# Tuning a nanobody against a Streptomyces peptidoglycan-binding protein

The target is a peptidoglycan-binding protein from Streptomyces.

Target sequence: MALVLAAGAPILLDVGTAQAATPTCNTSVSYTTVHGSSTTIPAANRNVSCLLARGNSGNGVKALQLSLNECYGEDLARDGIFGAGTQAALRRAQSQEGQAADGVYGPRTRDALHWRVAGFACDRVNGPG

Starting nanobody, numbered sequentially along the chain: EVQLVESGGGVVQPGRSLRLSCAASGFTIDTQTMHWVRQAPGKGLEWIGNIGDEGETAYNPSLKSLVTISRDDSTNTLYLQMNSLRAEDTAIYYCARAWMRLWEPIFDYWGKGTLVTVSS

Predicted complex (target, then binder):
């Protein structure tokens, strides 16, 4: 929800706007794919509606890197560090899946990507909005 | 630059065992699924098996009891152990790297192959 505060949204201290921020995916979680397999996707404490961008780190980034390698042919070090290489790889995957290639991982990208499934397979997830 | 170099081939007697090696450079061997494939004289390619990034293996059912795939991440090397070799196992053996686009495997890098000849 980084765009929640875009040009038209005022910044208020009103309690009603306190929930605009989307958390960073600092962890990962097991998740069921659309065809019933298991994969690992980025999460913030089990919340899969989270963001990753350049400068982030952790197991959420590692989960993304694994799938970019296995499902999109990338050669990323699986170090859990969202650097320039991971950003470029994400932009390529986003473009291939018809998404805005902004290099920012969020729920729309989560549902558009194919995720690594053990046994040399890739499948999508259909997470909450 | 990604390179794969197989070694360990040669002439071997029927019934013996042989271990082939595949030295990888330009990437870390555990970043994508690695495969062994062979081609017997006058035949098409035959998939032997693979090893995934977390070490999980799968094999061609017709070869499952005869082969074992492993790797050593510290030396960046993939291995194929073959047992109870028969004349029909004579082939050029390749290691290859692949990723999965939807339901279609894409083999993007191949080694040059190493020849195994099983004969008395």
């Amino acid at each position: 929800m980084a765009l929640v505060l875009a040009a038209g949204a005022p910044i208020l201290l009103d309690v009603g706007t306190a929930q605009a921020a989307t958390p960073t995916c600092n962890t990962s979680v097991s998740y069921t794919t659309v065809h019933g397999s298991s994969t690992t996707i980025p999460a913030a404490n089990r919340n899969v509606s989270c963001l990753l961008a350049r400068g982030n780190s952790g197991n959420g980034v590692k989960a993304l890197q694994l799938s970019l390698n296995e499902c999109y042919g990338e050669d990323l070090a699986r170090d859990g560090i969202f650097g320039a290489g991971t950003q470029a790889a994400l932009r390529r995957a986003q473009s291939q899946e018809g998404q805005a290639a902004d290099g920012v991982y969020g729920p729309r990208t989560r549902d558009a990507l194919h995720w690594r499934v053990a046994g040399f397979a890739c499948d999508r997830v259909n997470g909450p909005g | 630059e990604v390179q794969l170099v197989e070694s360990g081939g040669g002439v071997v007697q029927p019934g013996r065992s042989l271990r082939l090696s595949c030295a990888a450079s330009g990437f870390t061997i555990d970043t994508q699924t690695m495969h062994w494939v062979r081609q017997a004289p006058g035949k098409g390619l035959e998939w032997i098996g693979n090893i995934g990034d977390e070490g999980e293996t799968a094999y061609n059912p017709s070869l499952k009891s005869l082969v074992t795939i492993s790797r050593d991440d510290s030396t960046n090397t993939l291995y194929l152990q073959m047992n109870s070799l028969r004349a029909e196992d004579t082939a050029i053996y390749y290691c290859a790297r692949a990723w999965m686009r939807l339901w279609e495997p894409i083999f993007d890098y191949w080694g040059k192959g190493t020849l195994v000849t099983v004969s008395s």

All structures and binding effects here are computed predictions, not experimental measurements.

## CDR3 and the surface around target Gly73 and Phe120

The first design carries W99H. In the starting nanobody, our initial baseline, Trp99 of CDR3 lies against target Glu70, Cys71, Tyr72 and Gly73. In the W99H variant, predicted recognition of the target is poorer than in the baseline. No reliable bound structure emerges, but histidine's smaller, more polar ring probably covers this helix end less well than an indole.

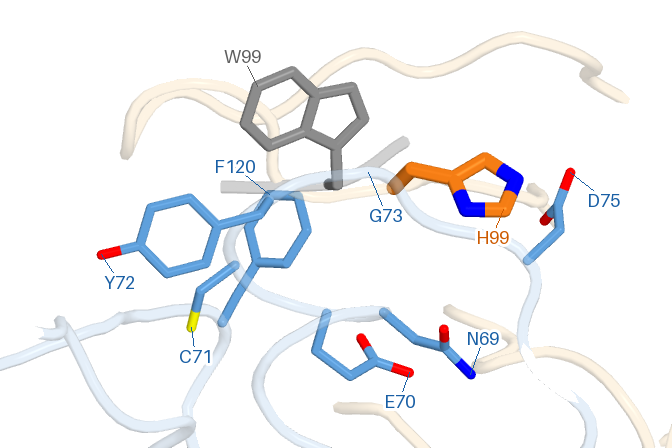
W99H near target Glu70, Cys71, Tyr72 and Gly73, with the old side chain in gray, the new one in orange and target residues in blue. In every panel, a dashed line is a polar contact in that particular model; the text goes by what most predictions agree on, which may be fewer bonds.

D30E/A98Y alters Asp30, which forms a salt bridge and a backbone hydrogen bond with target Arg78, and Ala98, which touches target Phe120. Following these changes, modelled binding is reduced. The nanobody cannot be placed with confidence. Tyrosine may be too bulky for the alanine's spot, though the longer acid could also contribute.

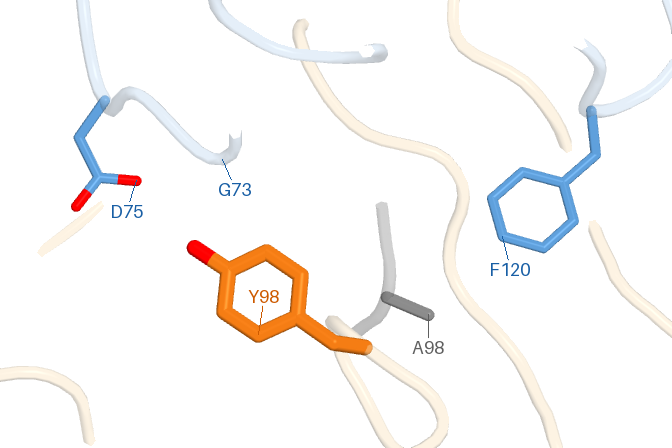
A98Y laid onto the baseline pose, near target Gly73, Asp75 and Phe120.

E56Y/A98I replaces the same alanine along with Glu56, the CDR2 salt-bridge partner of target Arg116. This variant's engagement with the target likely fades. With no dependable pose to inspect, a lost charge pair and crowding by the branched isoleucine are both plausible causes.

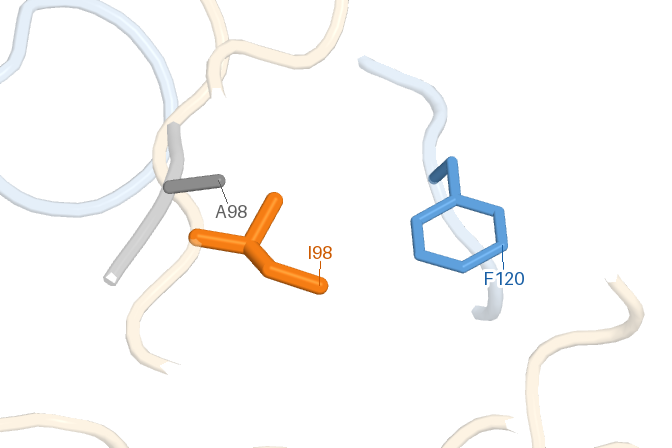
A98I beside target Phe120.

E56D/W99R shortens the acid facing target Arg116 and swaps the indole over target Cys71 and Tyr72 for arginine. The bond with the target is predicted to be weaker than in the baseline. The geometry is uncertain, but aspartate may fall short of its partner, and a flexible cation may be a poor substitute for a broad ring.

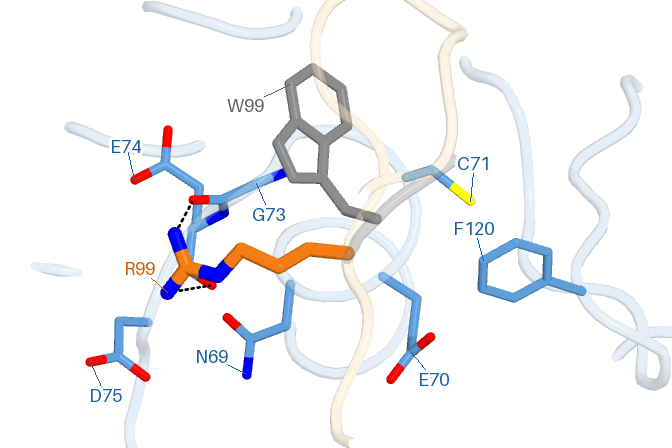
W99R among target Glu70, Cys71, Gly73 and Asp75.

## CDR2 at target Leu66 and Glu70

Next is D53L/W103I. Binder Asp53 forms salt bridges with target Arg78 and Arg116 but sits against the like-charged Glu70, while binder Trp103 touches the target's His35. Predicted binding after these changes is better than that of the baseline, and both carry forward.

Leu53 rests on target Leu66 and makes a backbone hydrogen bond to Arg78, while Ile103 has no persistent contact. Binder Glu54 picks up a salt bridge to target Arg116, although CDR1 loses some contact with target Asn69 and Glu70. Trading charge repulsion for hydrophobic packing is a likely benefit, but neither change is tested alone.

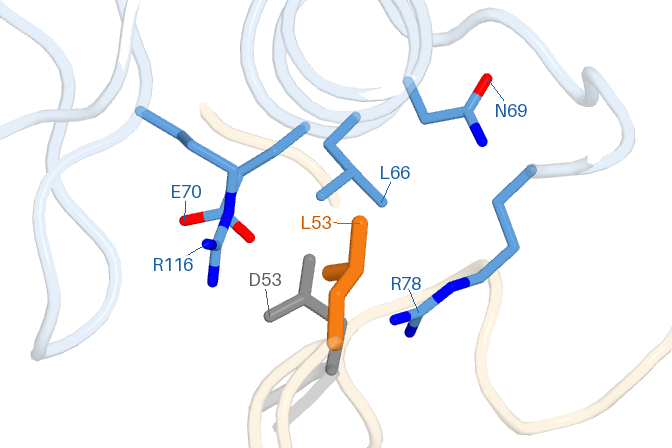
D53L among target Leu66, Glu70, Arg78 and Arg116.

L53Y/R97N changes that leucine on target Leu66 together with Arg97, which pairs with target Asp75 in the starting complex. Predicted recognition is far poorer than in the baseline, and no convincing complex forms in the model. Tyrosine may not fit against the helix, and asparagine cannot supply arginine's charge.

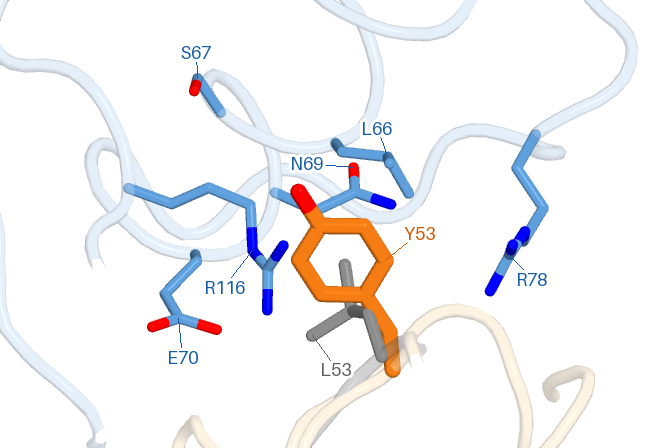
L53Y superimposed on the baseline pose, with target Leu66, Glu70, Arg78 and Arg116.

## CDR1 and its neighbors along target Asn69 to Arg78

Q32R is a single change at Gln32, which hydrogen-bonds to target Asp75 and the backbone of Glu74. Following Q32R, computed binding is greatly enhanced, making this the baseline.

Arg32 lies against target Gly73, hydrogen-bonds to the Gly73 and Glu74 backbone, and forms a salt bridge with Asp75. A long, positive side chain rich in hydrogen-bond donors probably suits this acidic loop and its exposed backbone. Packing shifts elsewhere too: binder Asn50 and Glu56 replace binder His35 and Ala98 on target Phe120, and Leu53 now touches target Glu70.

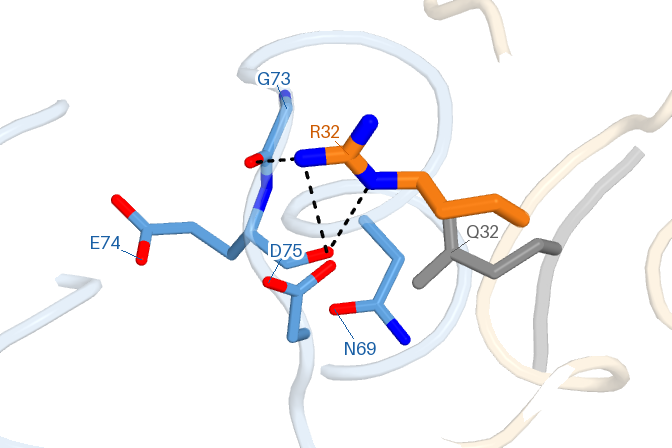
Q32R beside target Gly73, Glu74 and Asp75.

R32Y/W99Y puts tyrosine in place of both that loop-binding arginine and the tryptophan covering target Cys71, Tyr72 and Gly73. The variant's engagement with the target likely fades sharply. There is no trustworthy pose, but both residues that meet target Gly73 are altered, so the loss may reflect missing hydrogen bonds, a smaller ring surface or both.

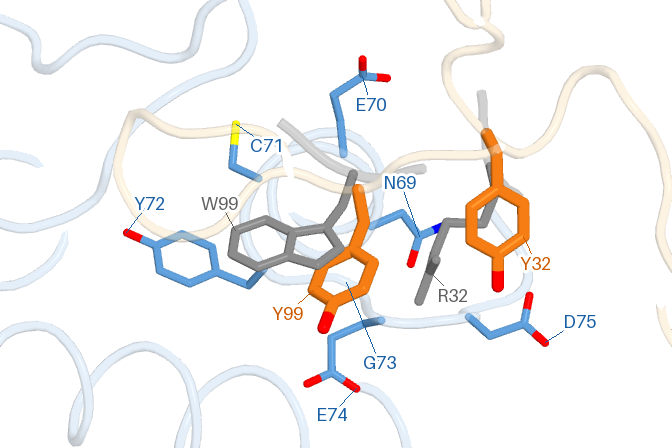
R32Y and W99Y along the target stretch from Asn69 to Asp75.

T33I/M100I changes two residues that touch target Phe120 and hydrogen-bond to Glu70, Thr33 through its side chain and Met100 backbone to backbone. The modelled bond with the target is far weaker than in the baseline. The new contacts cannot be assigned. Isoleucine lacks threonine's hydroxyl, and its branching may obstruct a close approach that flexible methionine allows.

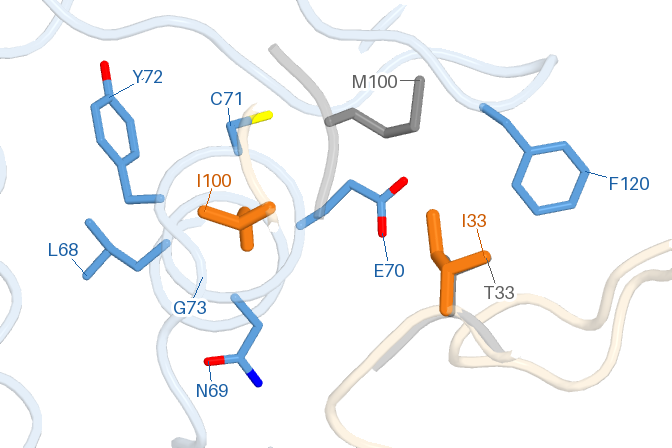
T33I and M100I laid onto the baseline pose, near target Glu70, Cys71 and Phe120.

R32K/E54L replaces Arg32, on the target's Gly73 to Asp75 loop, and Glu54, which touches target Leu66 and pairs with Arg116. Binding after these changes is expected to be worse than that of the baseline. Lys32 keeps the backbone hydrogen bonds but misses target Asp75, and Leu54 touches target Leu66 and Arg116 without a charge pair. Binder Thr33 also loses its hydrogen bond to target Glu70. The thinner polar network probably explains the drop.

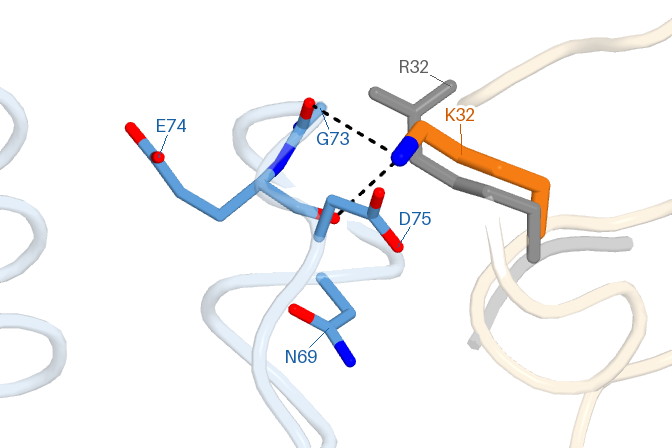
R32K next to target Gly73, Glu74 and Asp75.

E56W/W99Q exchanges Glu56, which contacts target Arg116 and Phe120, and Trp99, which covers target Cys71 through Gly73. In this variant, predicted recognition is far poorer than in the baseline, with no well-defined pose. Every design that replaces either residue falls behind, suggesting that the acid and the indole are useful where they are, though only Trp99 is tested alone.

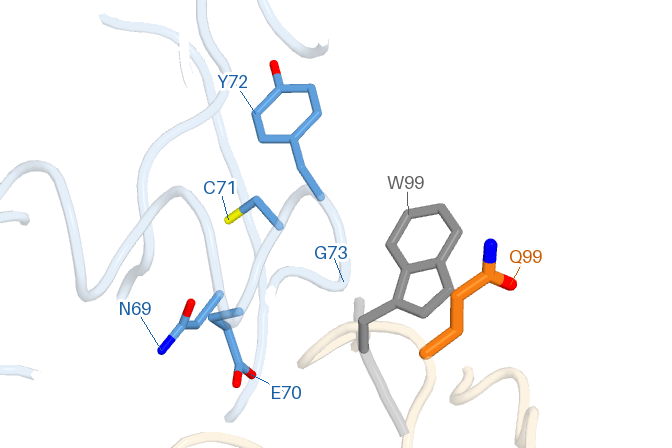
W99Q overlaid on the baseline pose, with target Cys71, Tyr72 and Gly73.

T31H/A58L involves Thr31, which touches target Asp75 and makes a backbone hydrogen bond to Asn69, and Ala58, which rests on target Phe120. Following these changes, predicted binding is enhanced, and both join the baseline.

His31 keeps the bond to target Asn69, hydrogen-bonds to the Asp75 side chain and the Asp75 and Leu76 backbone, and packs along the loop as far as Ala77. Leu58 stays on target Phe120, and binder Thr28 gains a backbone hydrogen bond to target Asp75. Binder Asp30 and Arg32 both lose their salt bridges. A closer fit to the loop, a larger hydrophobic group on the phenyl ring, or both apparently outweigh that cost.

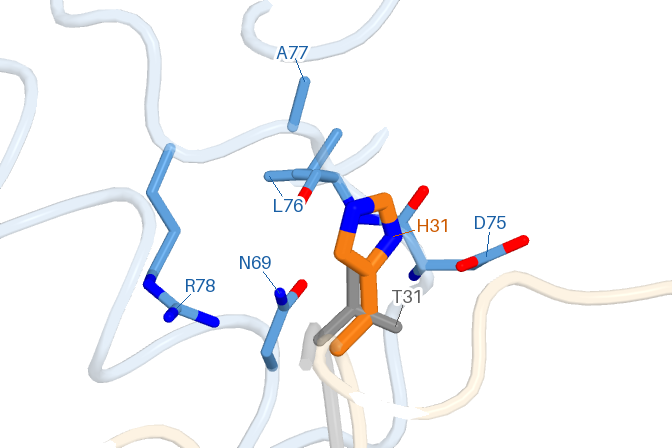
T31H alongside target Asn69, Asp75, Leu76 and Ala77.

R32Q/T57Y changes Arg32, now touching target Gly73 and bonded to its backbone, and Thr57, which only grazes target Phe120. This variant's engagement with the target likely fades. Gln32 hydrogen-bonds to the backbone of target Asn69, Gly73 and Glu74, and Tyr57 remains marginal, but binder His31 loses part of its hold on the loop. Together with Q32R, this suggests that arginine offers more than a salt bridge, perhaps helping to seat its neighbor.

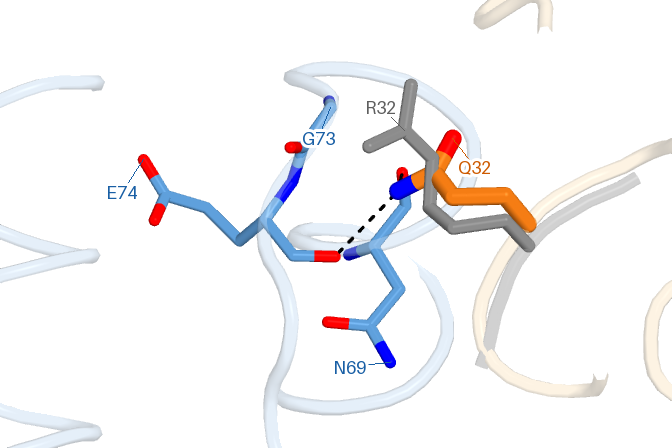
R32Q near target Asn69, Gly73 and Glu74.

## CDR3 at target Cys122

T33N/L102A alters Thr33, on target Glu70 and Phe120, and Leu102, whose backbone hydrogen-bonds to that of target Cys122. The predicted bond with the target is about as strong as in the baseline, so neither change is kept. Asn33 retains the packing on target Phe120 but loses the Glu70 hydrogen bond, which therefore seems dispensable. Ala102 preserves the backbone link.

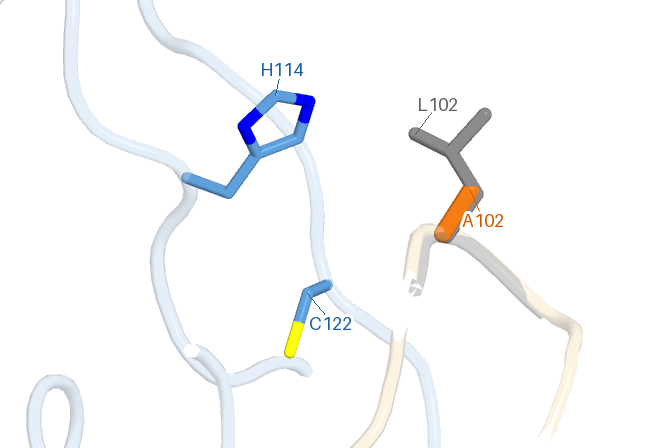
L102A beside target His114 and Cys122.

L102W puts a much larger side chain at that same contact with target Cys122. Computed binding after L102W is on par with that of the baseline, and leucine stays. Trp102 keeps the backbone bond and adds packing on the target's His35 and Asp123 to no evident benefit. The main chain probably does the useful work here.

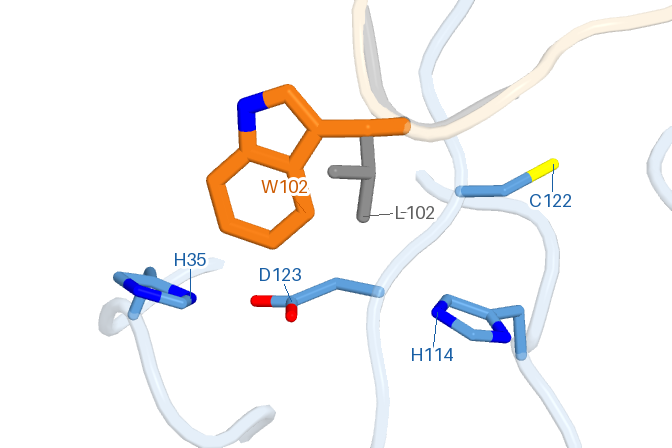
L102W with target His35, His114, Cys122 and Asp123.

## CDR1 and CDR2 around target Asp75 and Phe120

R32H/N50E replaces Arg32 on target Gly73 and Asn50 on target Phe120. In this variant, modelled recognition is far poorer than in the baseline. No binding mode is resolved with confidence. Histidine lacks arginine's reach and is mostly neutral, while glutamate may pay a desolvation penalty against the phenyl ring.

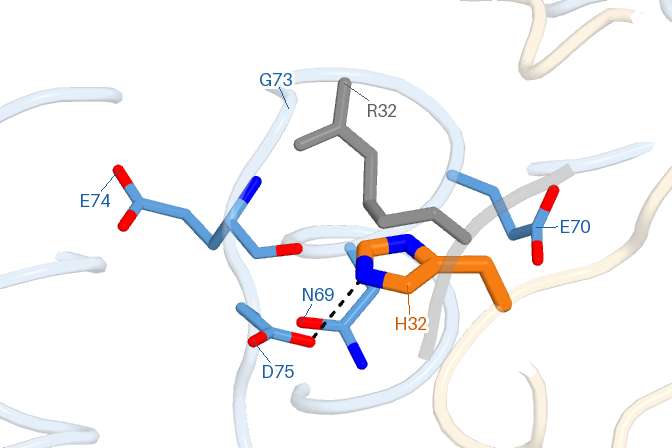
R32H near target Asn69, Gly73, Glu74 and Asp75.

F27H/L102K changes Phe27, which just brushes target Asp75, and Leu102, the backbone partner of target Cys122. Following these changes, predicted binding is reduced. His27 remains peripheral, and Lys102 keeps the backbone bond while touching target His114. Binder Thr28 loses its bond to target Asp75, while Asp30 regains its salt bridge to target Arg78. These contacts give no clear explanation, though Phe27 may help shape CDR1 from within.

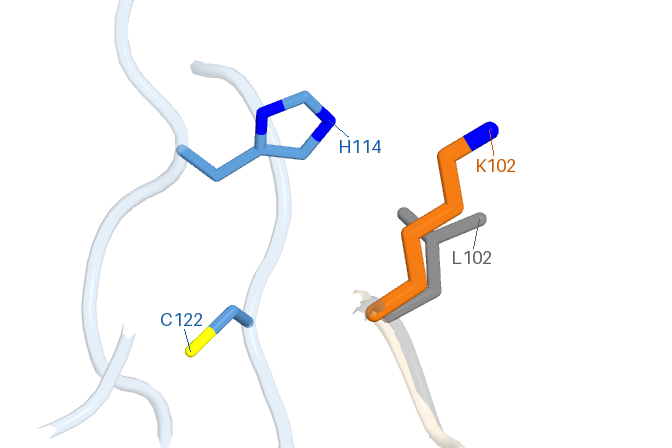
L102K next to target His114 and Cys122.

N50R/L53F enlarges Asn50, on target Phe120, and Leu53, which touches target Leu66 and Glu70 and makes a backbone hydrogen bond to Arg78. The variant's engagement with the target is expected to fade sharply. Arg50 still meets target Phe120, and Phe53 touches target Leu66 and Arg116 but loses Glu70 and the Arg78 bond. As with tyrosine, a ring at position 53 may be too bulky, although the added positive charge could also be responsible.

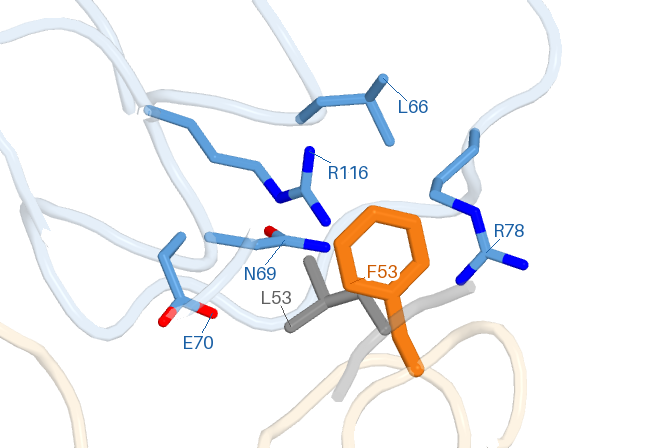
L53F among target Leu66, Glu70, Arg78 and Arg116.

## The interface as a whole

The best design of the series carries T31H/Q32R/D53L/A58L/W103I. It has a confidently modelled interface and is predicted to bind far better than the starting nanobody.

Final sequence: EVQLVESGGGVVQPGRSLRLSCAASGFTIDHRTMHWVRQAPGKGLEWIGNIGLEGETLYNPSLKSLVTISRDDSTNTLYLQMNSLRAEDTAIYYCARAWMRLIEPIFDYWGKGTLVTVSS

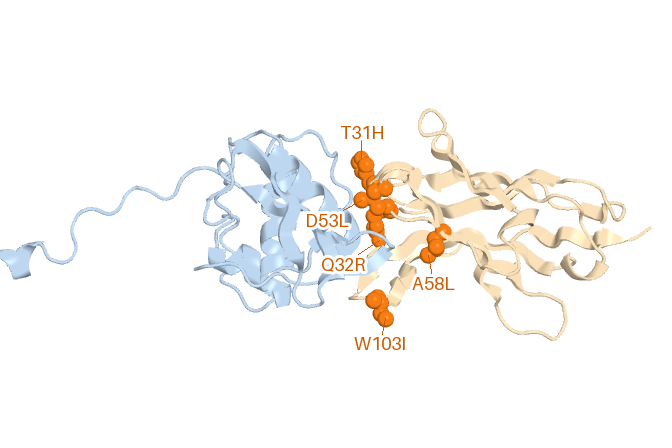
The final complex, with the target in pale blue, the binder in pale orange and the side chains that differ from the start as orange spheres.

Along the target's Gly73 to Arg78 loop, the predictions favor hydrogen-bonding side chains in CDR1. Arg32 has the clearest support, and His31 fits beside it, though its gain is shared with Leu58. In CDR3 they favor the broad ring of Trp99 over the target's helix end, with Met100 making a backbone bond to target Glu70. In CDR2 they favor a medium aliphatic residue at 53 against target Leu66, glutamates at 54 and 56 for target Arg116, and uncharged Asn50 and Leu58 around target Phe120. Binder position 102 bonds through its backbone and tolerates alanine or tryptophan.

The predictions argue most directly against replacing the binder's Trp99 or Arg32. On the less certain evidence of paired changes, they also disfavor an acid or an aromatic ring at 53, a charge at 50, extra bulk at 98, and isoleucine at both 33 and 100.